The starting design was a 69-residue helical minibinder, set against a nuclear transport factor 2 family protein from Sphingomonadales.

Target sequence: MGRQETALMVLGEIKTGAIDPARFEPDGIWWSNAGFSLSIAEFNGLLGLLHEQTEAGIAVTPGRVLEVDDTVVIEATSHAMLRNGTRYDNRYAFLFRFEDEVLSEVREYSDTAHVFQTFDLQT

Starting binder: SEVREALEKGADKVDNGEEVSPSEMREIVRIAKKDPEEAREIAREVRRERKGSPASPFLFVVLVLIRQP

Predicted starting complex, target first:
Amino acid sequence: MGRQETALMVLGEIKTGAIDPARFEPDGIWWSNAGFSLSIAEFNGLLGLLHEQTEAGIAVTPGRVLEVDDTVVIEATSHAMLRNGTRYDNRYAFLFRFEDEVLSEVREYSDTAHVFQTFDLQT
Amino acid sequence: SEVREALEKGADKVDNGEEVSPSEMREIVRIAKKDPEEAREIAREVRRERKGSPASPFLFVVLVLIRQP
């Protein structure tokens, strides 16, 4: 499976509430433009909690896909309806860095304020 | 308190354009789990005092992760 296909599969798995850690190196990370990084296990913990608040998961729609050297760049949008009736829509650039055919890092550039204005932290 | 120091340290790092690594995040979360109610209160205070800063998304994630086993 090629690098672009792997990156697109990761984005597609977001709708399910967890991405497959086997696609990543053991020390693989997910970075946010809010200035922090998570292990893939921690990212899945976060994603699962967000997923539980949605009616049908966060659907990510990829746009342009570019590949340079060991990096795949994907522009994307997302949409979710939350169980409380609120809409969540976001816009992204994702940078997927590979070591050979295995992901070492995902860099997520998004509207980080929108996530926190939409999802409930009261738990 | 230990919880306050940990949360404010992470918030300060992101506000200064520094990055919080996964190992730092794990340590902050470990400390915050010692008193989750205090962590929530501190996060509310920091969000009010640092309105519009990247500390808000950082603290949101900490509050989510303290719920994990």

All structures and outcomes here were computed, and none was measured in an assay.

The binder's fourth helix lay across a largely hydrophobic target surface that included Phe36, Leu38, Leu46 and Phe116. Binder Val20, in the loop after the first helix, made backbone hydrogen bonds with Gly35 and Ser37 on a target strand.

## Design 1: F60A

Binder Phe60, on the fourth helix, rested against target Leu50, Val115, Phe116, Phe119 and Leu121. With alanine there, the design ranked about the same, and the start remained the working design. The variant could not be placed reliably, so contacts did not explain why losing the ring mattered so little.

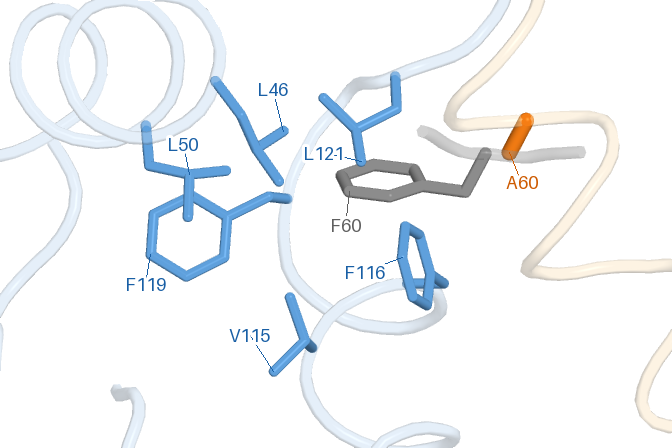
F60A near target Leu50, Phe116 and Leu121, with the old side chain gray, the new one orange and target residues blue. In every panel, a dashed line is a polar contact in that particular model; the description keeps to bonds found in a majority of the models.

## Design 2: S21Q+V61D

Binder loop residue Ser21 grazed target Ser37, while Val61 on the fourth helix sat against target Phe36, Leu38 and Leu46. The pair ranked lower and was dropped. No dependable pose emerged. Burying aspartate's charge among hydrophobic residues was a plausible cost, though neither replacement was tested alone.

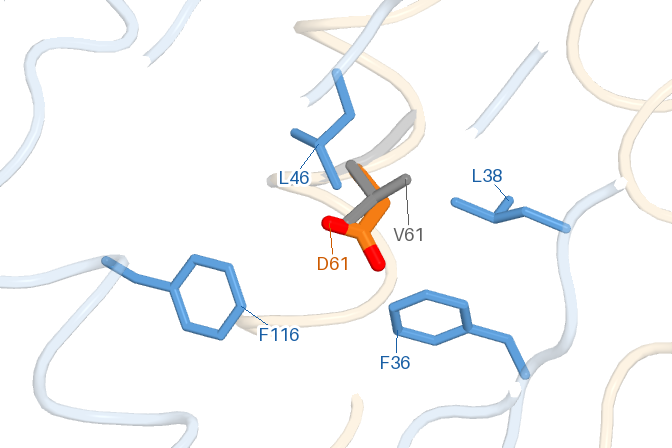
V61D laid onto the earlier pose, with target Phe36, Leu38, Leu46 and Phe116.

## Design 3: P57F

Pro57, early in the binder's fourth helix, touched target Ala34, Thr112 and Phe116. Phenylalanine gave a far better predicted binder, which became the working design. The ring kept those partners and added target Phe36 and Val115, probably filling hydrophobic space that proline could not reach.

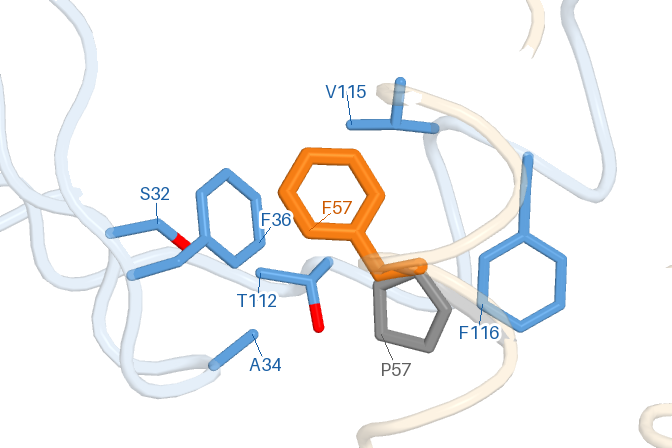
P57F among target Ala34, Phe36, Thr112, Val115 and Phe116.

## Design 4: R44Y+R67N

Arg44, on the binder's third helix, brushed target Gln122, and Arg67, on the fourth, just reached target Leu49 and Leu121. The design ranked higher, and both replacements were kept. Tyr44 lay against target Gln122 and hydrogen-bonded to it, while Asn67 hydrogen-bonded to target Thr123. Either may have helped by replacing a flexible, loosely engaged arginine.

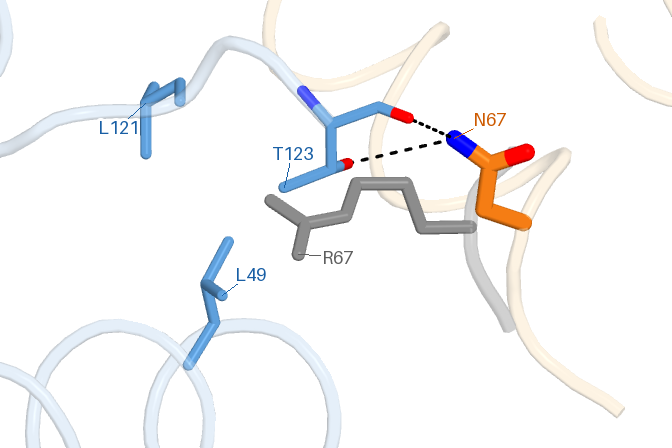
R67N beside target Leu49, Leu121 and Thr123.

## Design 5: E19L+Y44Q

Binder loop residue Glu19 hydrogen-bonded to target Trp31 and touched Gly35, while binder Tyr44 engaged target Gln122. This design ranked far worse and was discarded. Its placement was uncertain. Leucine's side chain cannot accept tryptophan's hydrogen bond, which may have mattered, as may the loss of the tyrosine ring.

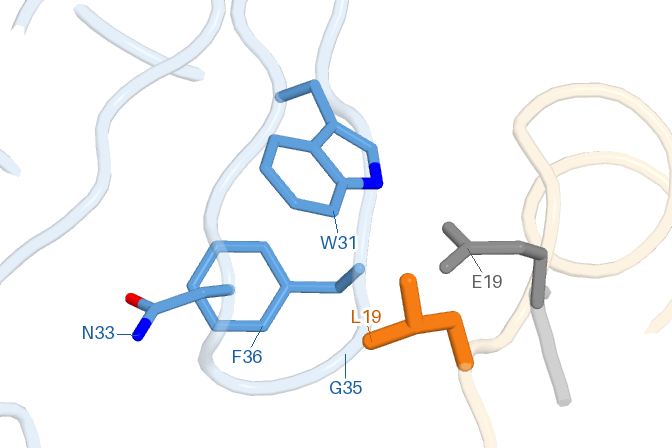
E19L near target Trp31, Asn33, Gly35 and Phe36.

## Design 6: V14I

Val14, on the binder's first helix, only skimmed target Ala34 and Gly35. The ranking was essentially unchanged, so valine stayed. Isoleucine reached target Gly35 and Phe36, but that extra contact apparently added little.

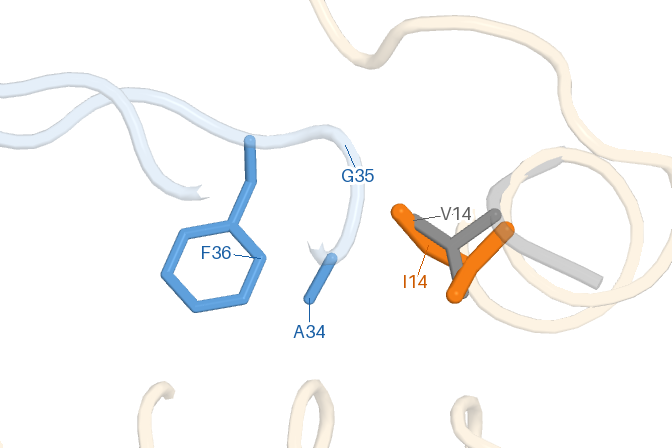
V14I beside target Ala34, Gly35 and Phe36.

## Design 7: F60Q

Binder Phe60 now contacted target Phe116, Leu121 and Gln122. Glutamine made a poorer predicted binder and was not kept. It still touched target Phe116 and Leu121, but both it and binder Tyr44 lacked the earlier packing against Gln122. Since alanine had been tolerated, albeit in the starting design, the cost may have come from putting a polar amide against hydrophobic groups.

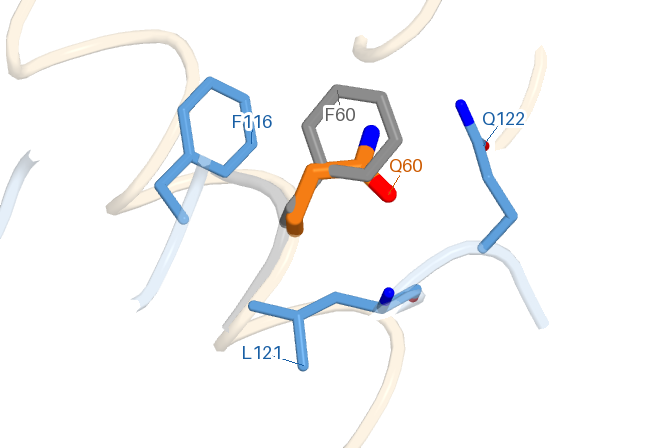
F60Q with target Phe116, Leu121 and Gln122.

## Design 8: E18K+F57H

Binder loop residue Glu18 lightly touched target Gly35, and binder Phe57 nestled among target Ala34, Phe36, Thr112, Val115, Phe116 and Leu121. The pair ranked far lower and was dropped. Lys18 remained marginal, whereas His57 retained only target Thr112 and Phe116. The smaller, more polar ring was the likelier cause, although the charge reversal could have contributed.

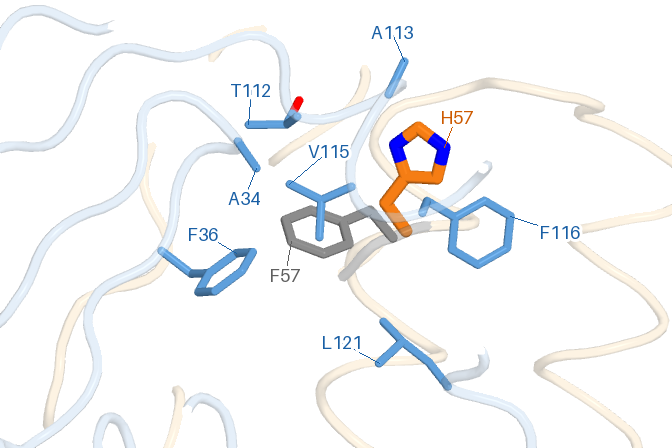
F57H among target Ala34, Phe36, Thr112, Val115 and Phe116.

## Design 9: M25R+F58Y

Met25 on the binder's second helix and Phe58 on its fourth both leaned on target Phe36. The result was a far poorer predicted binder, so the working design stood. Tyr58 kept its contact. Arg25 left target Phe36, forming a salt bridge with Glu42 and a hydrogen bond to the Ser37 backbone. These polar gains may not have repaid the lost hydrophobic packing, or tyrosine's hydroxyl may have been poorly accommodated.

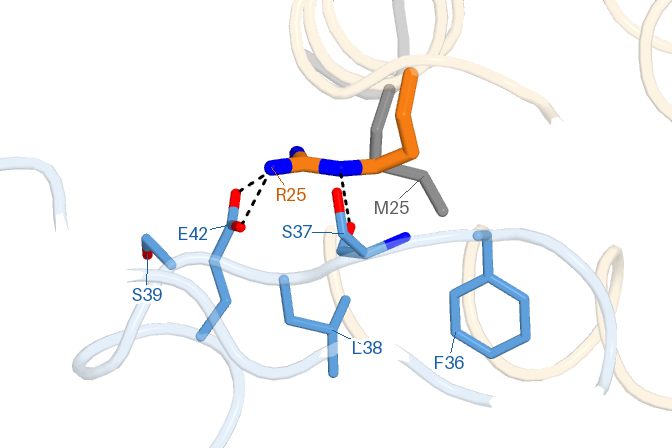
M25R near target Phe36, Ser37, Leu38 and Glu42.

## Design 10: P22A

Pro22, at the start of the binder's second helix, touched target Ile29. Alanine ranked better and was carried forward. It settled against target Ser37 and Leu38. Binder Val20 regained a backbone hydrogen bond to Ser37, and binder Met25 a contact with Leu38, both lost in design 4. Removing the rigid ring probably let this segment fit the target strand more closely, although some packing elsewhere was lost.

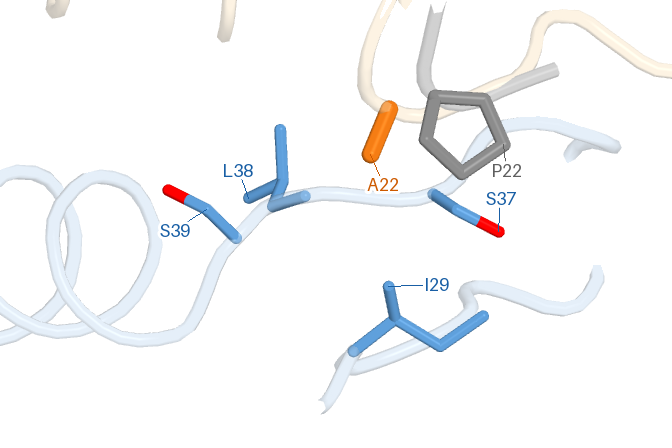
P22A beside target Ile29, Ser37 and Leu38.

## Design 11: L63E

Leu63, on the binder's fourth helix, lay against target Leu121. Glutamate ranked about level and was not adopted. It kept that contact, perhaps through its methylene groups while the charge stayed in solvent.

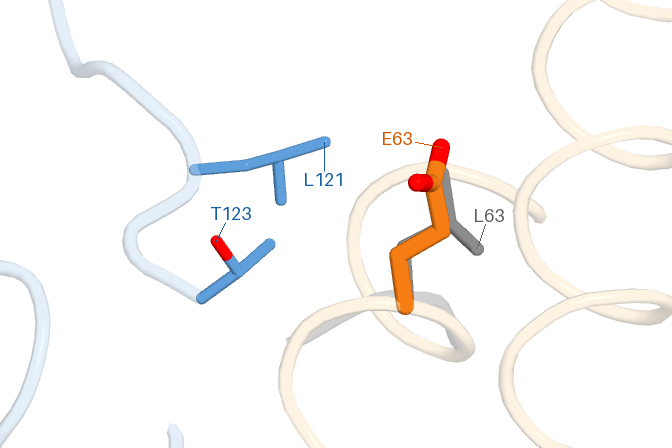
L63E near target Leu121 and Thr123.

## Design 12: V14I

Binder Val14, now resting on target Gly35, was replaced with isoleucine in the updated working design. The rank again hardly moved, and valine was retained. Ile14 added target Phe36, but binder Ala22 lost target Leu38, among other shifts, so gains and losses may have cancelled.

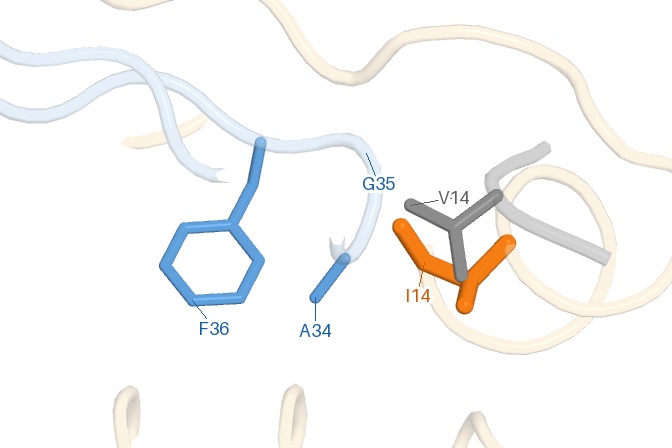
V14I with target Ala34, Gly35 and Phe36.

## Design 13: R47M+S56Q

Arg47, on the binder's third helix, made glancing contact with target Phe116 and Leu121, while Ser56, on the fourth, touched Phe116. This better predicted binder became the working design. Gln56 still met Phe116, and Met47 had no consistent target partner. The contacts did not explain the gain or show which replacement supplied it.

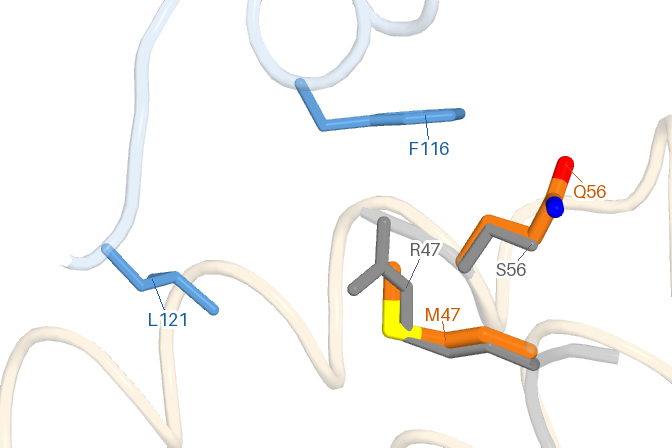
R47M+S56Q beside target Phe116 and Leu121.

## Design 14: E19D+F60P

Binder Glu19 hydrogen-bonded to target Trp31, and binder Phe60 rested on target Phe116 and Leu121. The design ranked worse and was set aside. Both new residues kept those contacts, but binder Ala22, Tyr44 and Gln56 lost target Leu38, Leu121 and Phe116, respectively. Proline may have distorted the fourth helix, though the shorter aspartate could also have contributed.

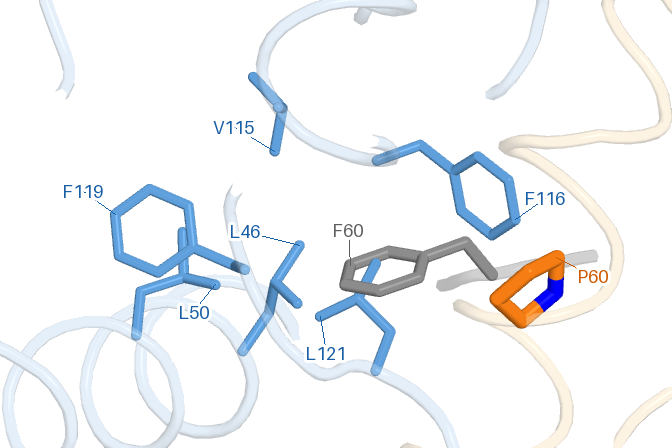
F60P near target Leu50, Phe116 and Leu121.

## Design 15: P54K+L63Y

On the binder's fourth helix, Pro54 touched target Ala34 and Leu63 touched target Leu121. Together the replacements ranked lower, and neither was kept. Tyr63 held its contact, but Lys54 only grazed target Asn33 and Ala34, and binder Val14 lost target Gly35. Proline may have suited the start of this helix, or tyrosine may have been too bulky.

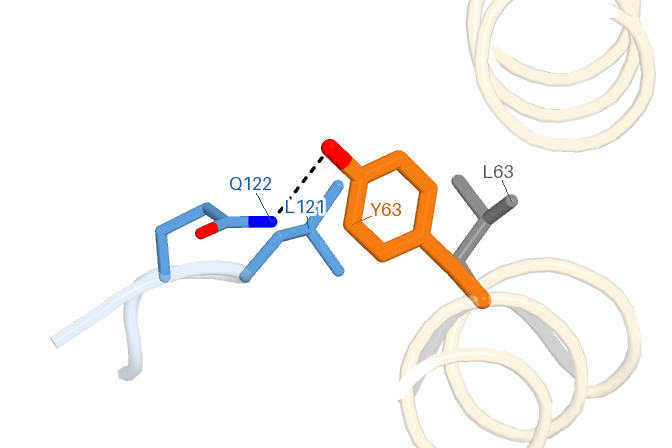
L63Y beside target Leu121 and Gln122.

## Design 16: V20T

Besides its backbone bonds to target Gly35 and Ser37, binder Val20 pressed against target Phe36. Threonine gave a far poorer predicted binder and was rejected. It hydrogen-bonded to Gly35 and Ser37 but lost the Phe36 packing, while binder Ala22 and Met25 lost target Leu38. Swapping a methyl for a hydroxyl probably disrupted this hydrophobic cluster, despite a new salt bridge from binder Glu19 to target Arg107.

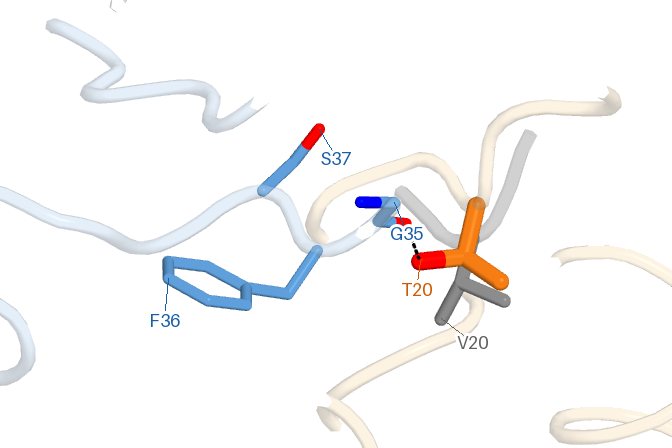
V20T with target Gly35, Phe36 and Ser37.

## The final design and its lessons

Design 13 was the best overall, carrying P22A+R44Y+R47M+S56Q+P57F+R67N. It ranked far higher than the start, and its interface was predicted with confidence.

Final binder: SEVREALEKGADKVDNGEEVSASEMREIVRIAKKDPEEAREIAYEVMRERKGSPAQFFLFVVLVLINQP

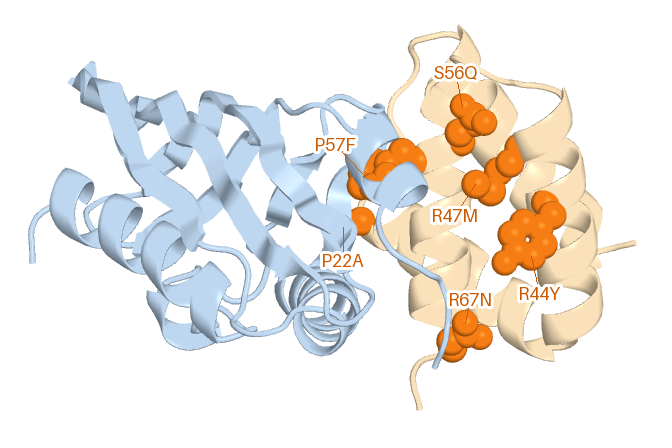
The final complex, with the target pale blue, the binder pale orange and side chains that differ from the start as orange spheres.

The predictions favored hydrophobic coverage of target Phe36, Leu38 and Phe116, together with backbone pairing at Gly35 and Ser37. On the binder, the clearest preferences were phenylalanine at 57, nonpolar valine at 20 and small alanine at 22. Paired replacements suggested, less firmly, keeping hydrophobic Met25, Phe58 and Val61 and a hydrogen-bond acceptor at 19. Tyr44 with Asn67, and Met47 with Gln56, were supported only as pairs.

Binder position 14 tolerated isoleucine and position 63 glutamate. Position 60 tolerated alanine, with an uncertain pose, but designs with glutamine or proline there ranked lower. Overall, the predictions favored avoiding mid-helix proline and keeping polar or charged side chains out of the hydrophobic center, even where they offered new hydrogen bonds or salt bridges.